The target is a copper chaperone from the Telluria group: MQHDFQFSAPLAFADIERLTSALCTLPGVRGIDLEPGGREMHVEFDEDATSTQDITAALLGAGYGEARKEKSGGCCGGCCGG

The starting antibody Fv, with its heavy chain (HC) and light chain (LC) each numbered sequentially: VH: QVQLQQSGAELVRPGTSVKISCKASGYNFTMNPMGWVKQRPGHGLEWIGDILPIIGKTNYNEKFKGKATLTADTSSSTAYMQLSSLTSEDSAVYFCATGNSSLEYWGQGTTLTVSS VL: DIQMTQSSSSFSVSLGDRTTITCKASEDIGGVLAWFQQKPGNAPRLLISGADDLQTGVPSRFSGSGSGKDYTLSITSLQTEDVATYYCQQEVSLPLTFGGGTKLEIK

Predicted complex (target, then binder):
Amino acid sequence: MQHDFQFSAPLAFADIERLTSALCTLPGVRGIDLEPGGREMHVEFDEDATSTQDITAALLGAGYGEARKEKSGGCCGGCCGG
Amino acid sequence: QVQLQQSGAELVRPGTSVKISCKASGYNFTMNPMGWVKQRPGHGLEWIGDILPIIGKTNYNEKFKGKATLTADTSSSTAYMQLSSLTSEDSAVYFCATGNSSLEYWGQGTTLTVSS
Amino acid sequence: DIQMTQSSSSFSVSLGDRTTITCKASEDIGGVLAWFQQKPGNAPRLLISGADDLQTGVPSRFSGSGSGKDYTLSITSLQTEDVATYYCQQEVSLPLTFGGGTKLEIK
């Protein structure tokens, strides 16, 4: 299973280390994809061992509060049709 | 409140080794990287490397590979840097530092003097 | 390695004046840059992270700006306690690297 996260600021290298350390404590996390200078993190996990709530709680504990979920499914309403 | 307390000044002979400690308190030591920085007069600040204490993973500036060895003891919340085969070029102030995205918290520094 | 260049090694500035310290990266660092202040005998103090994010407890006369390769630290209404050496640091690529420093002095 995969879950995507968006951050409001570009990630420093220290953020990479801290994010990976926070998620490495979870038994079901299988892969983490993020890069310094980026704003996105993709987490691959086994939902039988780790829930999305477990992942969110680990991020909160590491100081990453409400990471903004990027779910804009349409065009901007005002721009596309008014 | 976050505190980083470093071991005291060292006066040593060339060719020897020294181990500098950095005792951390006030934050989750095991889950956050601890960085190390060298400062010589006239040479500014140089990043030596860091360590992630929970798994012992290190990153080194290539310039300091073979010179510096970073370790951490999670039970005492203490990071260590060993400097080997000391020369006069290793005489400097050494800092440990940590933080969220940037190095917000710094130790007081440890002055190392390598004297023949 | 990403080289960080601070073109001025020192400035002499009058109290109350505005001053600007510049820092140039050899590669685009995407705003992943910190500014530090250091006074003799002390550890560096983080002033700004993310190029423009002022740290808690840092006076509002300090500000940062820039993007890509070019960054600035501005100090308005310079005060005596601002006499220090200022360093930039890129935080995006290993090894992390600092600029050579810029020393502010009072005229």

All structures and effects here are computed rather than measured, with each outcome drawn from a comparison of predicted interfaces.

The first design combines HC p.Leu52Pro, p.Asn100Asp and p.Ser101Phe, and predicted binding is sharply reduced. In the starting Fv, HC Leu52 rests against target Ser21, HC Asn100 makes a backbone hydrogen bond to target Arg18, and HC Ser101 hydrogen-bonds to target Asp15. The variant cannot be placed reliably, but phenylalanine has no hydroxyl to offer that aspartate. The starting Fv remains the working design.

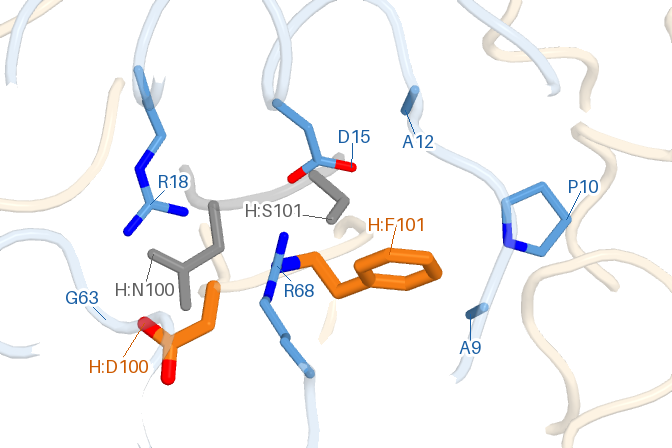
HC p.Ser101Phe and p.Asn100Asp near target Asp15 and Arg18, with old side chains in gray, new ones in orange and target residues in blue. In every panel, a dashed line is a polar contact in that particular model; the text follows the consensus of the predictions, so the two can differ.

With HC p.Asn32Arg plus LC p.Val32Tyr and p.Val92Asn, the Fv is far less likely to bind, by the model. HC Asn32 originally lies against target Arg18, LC Val32 against target Pro10 and Ala12, and LC Val92 against target Pro36. No dependable pose emerges. Repulsion between arginines and disruption of the small nonpolar contacts are both plausible causes.

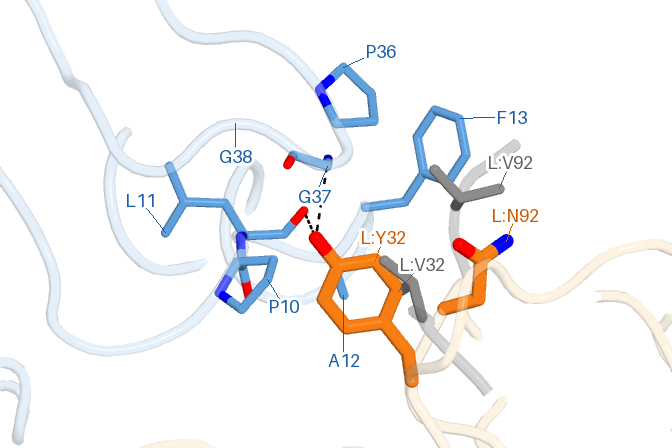
LC p.Val32Tyr and p.Val92Asn, with target Pro10, Ala12 and Pro36.

Pairing HC p.Pro33Leu with p.Asp50Glu leaves predicted binding essentially unchanged. The leucine keeps proline's contact with target Glu17 and also reaches target Ala14. HC Asp50 sits near the like charge of that glutamate, whereas HC Glu50 only grazes target Phe13. Target Glu17 gains a salt bridge from HC Lys57 but loses its hydrogen bond with HC Asn59, so the changes may cancel. Neither swap is kept.

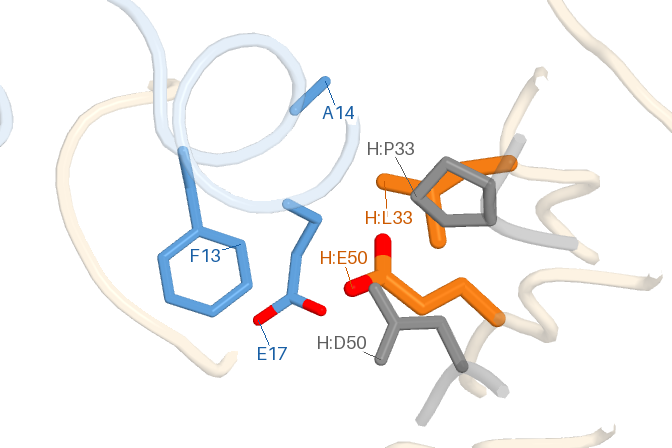
HC p.Pro33Leu and p.Asp50Glu beside target Phe13, Ala14 and Glu17.

A design carrying HC p.Leu52Met and p.Ser101Tyr with LC p.Val32Tyr is expected to reduce affinity greatly. Its bound position is uncertain, so I can only reason from the old contacts. Large rings replace both the serine bonded to target Asp15 and the valine against target Pro10 and Ala12, and either site may lack the room.

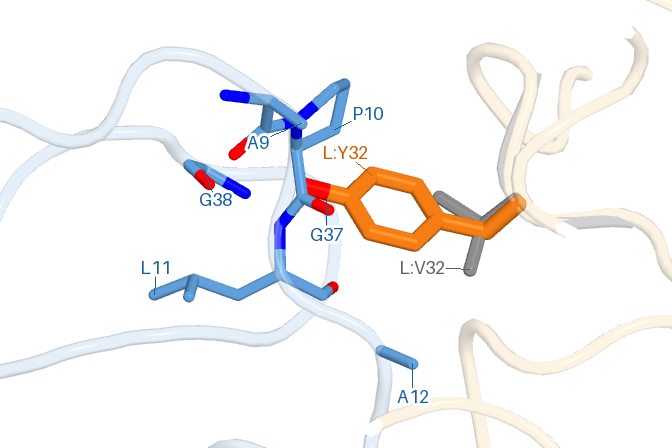
LC p.Val32Tyr laid onto the earlier design's pose, near target Pro10, Leu11 and Ala12.

For HC p.Pro33Asn and p.Asp50Asn with LC p.Val32Met, the predicted effect is strongly negative. Neutralizing HC Asp50 should ease repulsion from target Glu17, but the design also removes the proline against that glutamate and lengthens the side chain facing target Pro10 and Ala12. The model settles on no convincing complex, and these effects cannot be separated.

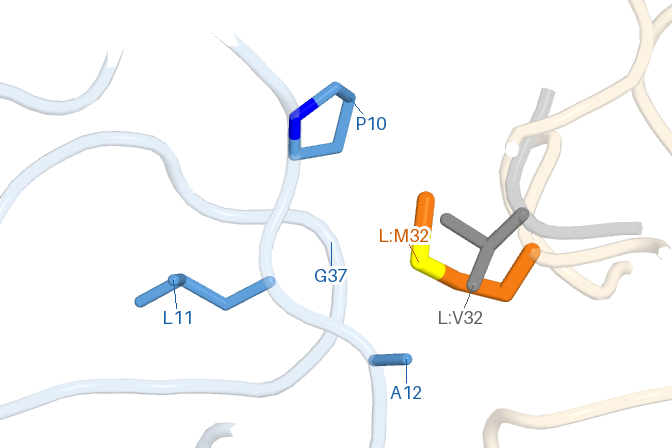
LC p.Val32Met with target Pro10, Leu11, Ala12 and Gly37.

Together, HC p.Asn32Ser and LC p.Gly30Gln are predicted to boost binding. Where HC Asn32 simply leans on target Arg18, the serine hydrogen-bonds to it. LC Gly30 hardly reaches target Pro10, while glutamine supplies a side chain that lies against target Gly37, and LC Val32 picks up target Leu11. Either the new bond or the wider packing could explain the gain. Both swaps enter the working design.

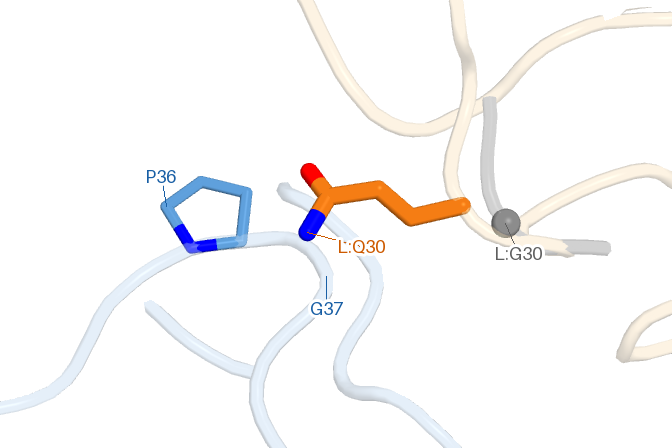
LC p.Gly30Gln beside target Pro36 and Gly37.

Adding HC p.Met31Glu along with the reversion HC p.Ser32Asn is predicted to diminish binding. The methionine's packing against target Thr25 gives way to a glancing contact between glutamate and target Arg18. The restored asparagine still hydrogen-bonds to that arginine, but HC Asn100 no longer does, and HC Pro33 loses its packing against target Glu17 and Arg18. The cost may lie in these neighboring losses.

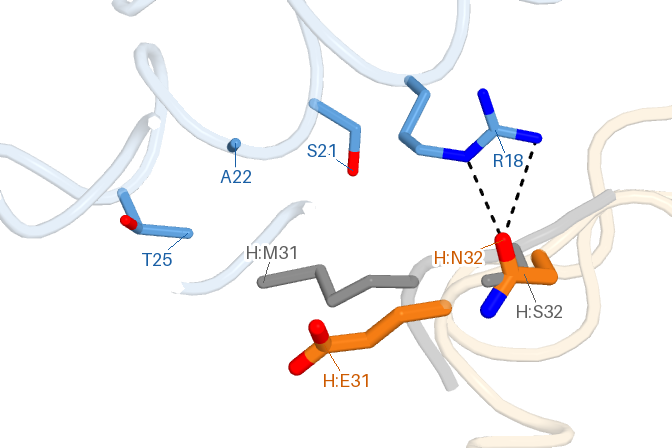
HC p.Met31Glu and p.Ser32Asn near target Arg18, Ser21 and Thr25.

Predicted binding is greatly reduced by HC p.Asn100Gly and p.Ser101Gly with LC p.Glu91Pro. The glycines strip the side chains from residues bonded to target Arg18 and Asp15, and probably loosen CDR-H3. LC Glu91 pairs backbone to backbone with target Phe13, an arrangement that proline, with its constrained ring and missing amide hydrogen, could disturb. There is no trustworthy pose to confirm either idea.

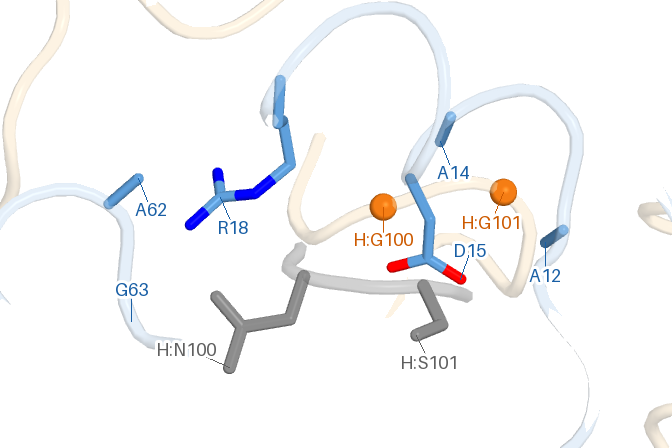
HC p.Asn100Gly and p.Ser101Gly superimposed on the earlier design's pose, with target Asp15 and Arg18.

Combining HC p.Leu52Thr and p.Lys57Tyr with LC p.Leu94Trp has a large negative predicted effect. The swapped sites explain little: threonine skims target Glu17 and Ser21 as leucine does, HC position 57 has no stable contact either way, and tryptophan still meets target Phe13. Elsewhere, HC Asn28 gains a bond to the backbone of target Gly61, but HC Asn100 loses packing with target Arg18, and LC Val32 with target Pro10 and Leu11, suggesting a poorer overall seating.

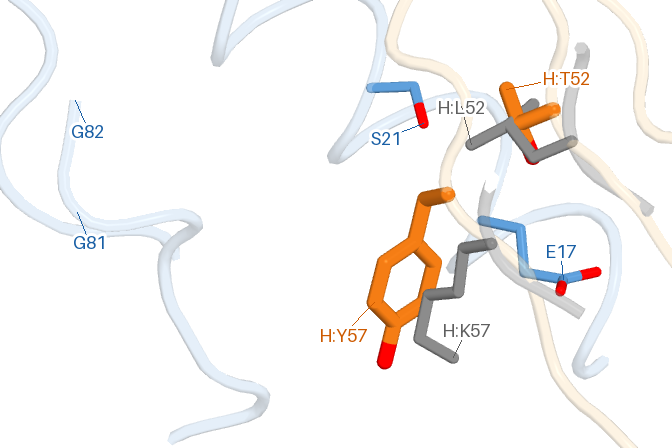
HC p.Leu52Thr and p.Lys57Tyr, with target Glu17 and Ser21.

The combination of HC p.Met31Glu, p.Pro33His and p.Asn100Gln is expected to enhance affinity. HC Glu31 trades methionine's contact with target Thr25 for a backbone hydrogen bond to target Arg18. HC Pro33 only leans on target Glu17 and Arg18, whereas histidine covers target Ala14 and hydrogen-bonds to the glutamate, which also gains packing from HC Leu52 and a salt bridge from HC Lys57.

HC Gln100 gives up asparagine's bond to target Arg18 but stays against it, reaching on to target Gly63 and Tyr64 and bonding to the glycine's backbone. Since HC p.Met31Glu also appears in a losing design, I suspect its companions matter more, though none is tested alone. All three join the working design.

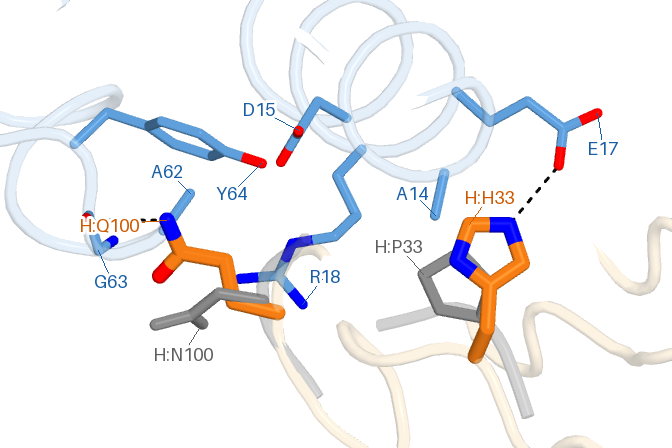
HC p.Asn100Gln and p.Pro33His among target Ala14, Glu17, Arg18, Gly63 and Tyr64.

By the model, a design with LC p.Gln30Phe, p.Gly31Val and p.Val92Asn is much less likely to bind. LC position 30 moves from target Gly37 to Pro36, LC position 31 loses its faint touch on target Pro10, and LC position 92 leaves target Pro36 for backbone bonds with target Phe13 and Ala14. Meanwhile, HC Glu31 and Gln100 lose contacts with target Arg18, and HC Leu52 with target Glu17. The light chain seems to resettle at the heavy chain's expense.

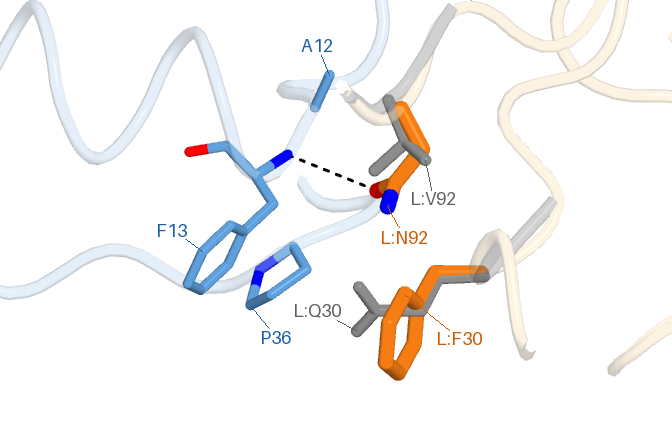
LC p.Val92Asn and p.Gln30Phe near target Phe13 and Pro36, with the old binder laid onto the new pose.

The predicted effect of HC p.His33Pro and p.Leu52Phe with LC p.Gln30Gly is negative. Phenylalanine preserves leucine's packing against target Glu17, which points toward the two reversions. Proline gives up histidine's hold on target Ala14 and Glu17 and merely brushes target Arg18, while glycine leaves only marginal contact with target Pro10 and Gly37.

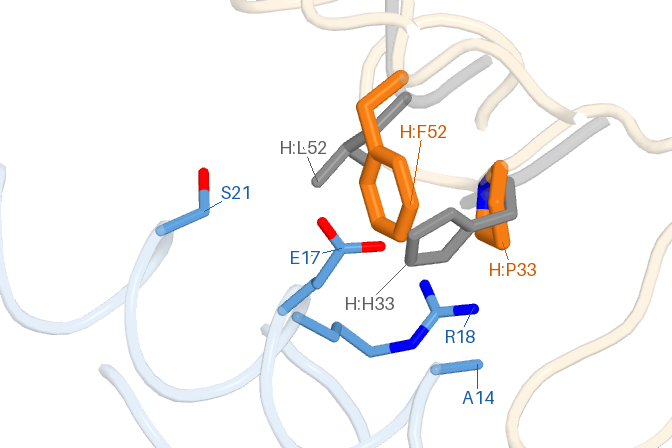
HC p.Leu52Phe and p.His33Pro beside target Ala14, Glu17 and Arg18.

Introducing HC p.Leu52Arg with LC p.Val32Arg and p.Leu94Val is predicted to diminish binding severely. An arginine might seem suited to HC Leu52's neighbor, target Glu17, but the other puts a long, charged group where LC Val32 meets nonpolar target Pro10, Leu11 and Ala12. Shortening LC Leu94 could also cost contact with target Phe13. With no reliable placement, this remains inference.

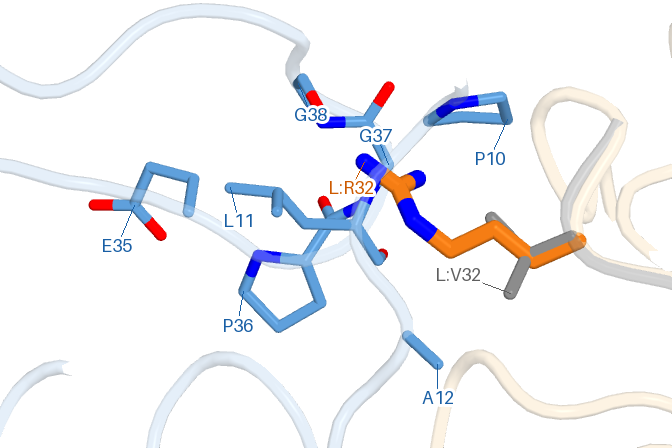
LC p.Val32Arg overlaid on the earlier design's pose, near target Pro10, Leu11 and Ala12.

HC p.Ser32Asn and p.His33Pro, made alongside LC p.Gln30Leu, are expected to reduce affinity. Asparagine keeps the hydrogen bond to target Arg18, and leucine keeps the contact with target Gly37. Proline is the likelier culprit, again surrendering target Ala14 and Glu17. HC Glu31 also loses its bond to target Arg18, and HC Leu52 its packing against target Glu17.

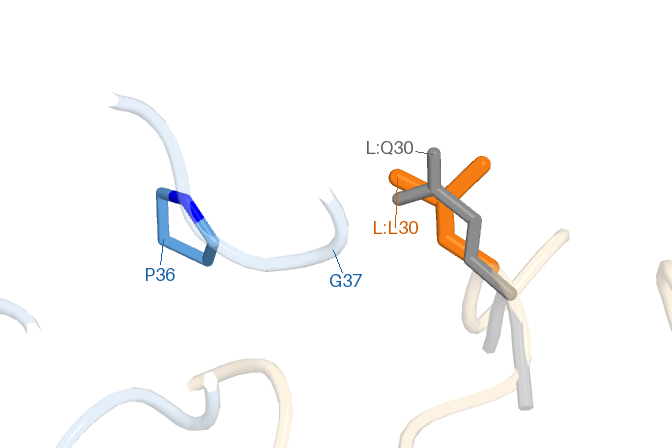
LC p.Gln30Leu next to target Pro36 and Gly37.

With HC p.Ser32Arg, p.His33Met and p.Ile55Ser, predicted binding is reduced. Arginine replaces a hydrogen bond to target Arg18 with a contact between like charges. Methionine covers target Ala14 and Glu17 without histidine's hydrogen bond, and HC Ser55 loses isoleucine's slight touch on target Ser21. HC Leu52 and Asn59 also disengage from target Glu17, and any relief from HC Asp50 no longer crowding that charge appears insufficient.

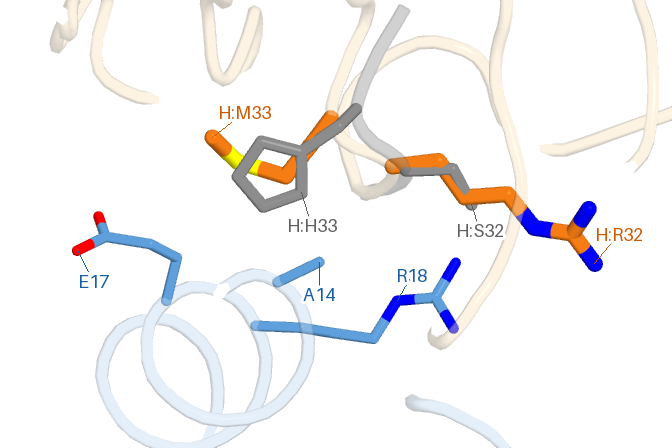
HC p.His33Met and p.Ser32Arg with target Ala14, Glu17 and Arg18.

The predicted effect of HC p.Gln100Pro with LC p.Gln30Phe is roughly neutral. Proline drops glutamine's contacts with target Gly63 and Tyr64 but makes a backbone hydrogen bond to target Arg18, and phenylalanine takes over the packing against target Gly37. Neither glutamine looks indispensable, although opposing effects could be hidden. The working design stays as it is.

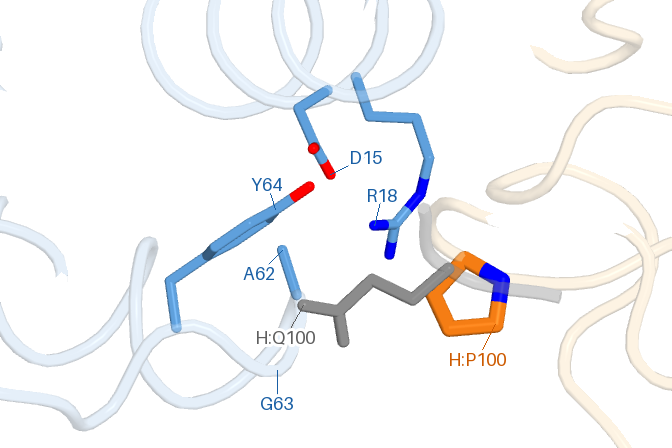
HC p.Gln100Pro near target Arg18, Gly63 and Tyr64.

Making HC p.Ser101Pro together with LC p.Gly31Arg leaves the Fv less likely to bind, by the model. Proline loses serine's hydrogen bond to target Asp15 and finds no lasting contact in return. LC Gly31 only skirts target Pro10, whereas arginine brings its positive charge near target Arg39. Either could account for the decline.

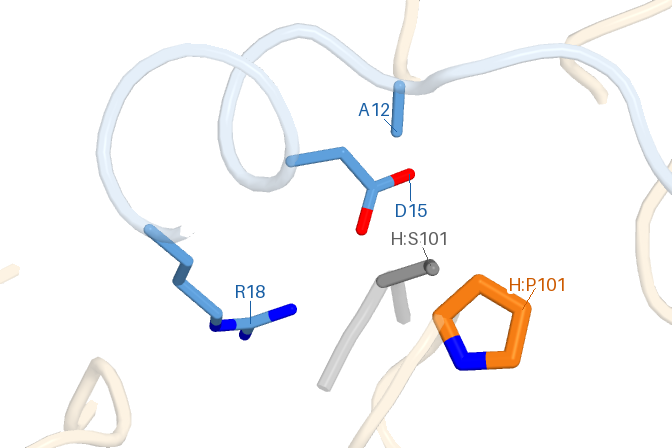
HC p.Ser101Pro with target Ala12, Asp15 and Arg18.

The best design overall carries HC p.Met31Glu, p.Asn32Ser, p.Pro33His and p.Asn100Gln with LC p.Gly30Gln, and its predicted binding is greatly improved over the start, with a confidently modelled interface.

Its sequence is: VH: QVQLQQSGAELVRPGTSVKISCKASGYNFTESHMGWVKQRPGHGLEWIGDILPIIGKTNYNEKFKGKATLTADTSSSTAYMQLSSLTSEDSAVYFCATGQSSLEYWGQGTTLTVSS VL: DIQMTQSSSSFSVSLGDRTTITCKASEDIQGVLAWFQQKPGNAPRLLISGADDLQTGVPSRFSGSGSGKDYTLSITSLQTEDVATYYCQQEVSLPLTFGGGTKLEIK

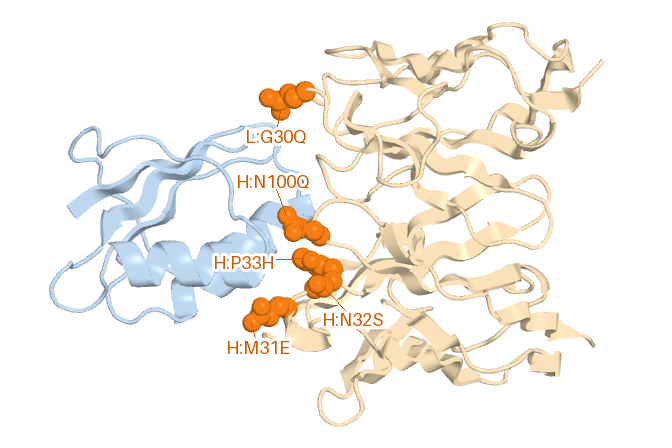
The whole final complex, with the target in pale blue, the binder in pale orange and side chains that differ from the start as orange spheres.

For this target, the predictions favor polar heavy-chain partners for the charged helical residues Asp15, Glu17 and Arg18. That means a small hydrogen-bonding side chain, HC Ser101, for the aspartate, and HC His33, Lys57 and Asn59 around the glutamate, with HC Leu52 packed beside them. The arginine is met by HC Ser32, the backbone of HC Glu31 and HC position 100, where glutamine or proline appears acceptable.

On the light chain, they favor modest aliphatic side chains: LC Val32 on target Pro10 through Ala12, LC Val92 on target Pro36 and LC Leu94 on target Phe13, whose backbone pairs with LC Glu91. LC position 30 seems to want a side chain that reaches target Gly37, with some latitude in its chemistry.

They disfavor designs that enlarge LC Val32, replace HC His33, Leu52 or Ser101, or put arginine near target Arg18 or Arg39. Because every swap comes with others, these preferences are inferred from combinations, and are firmest where several designs agree.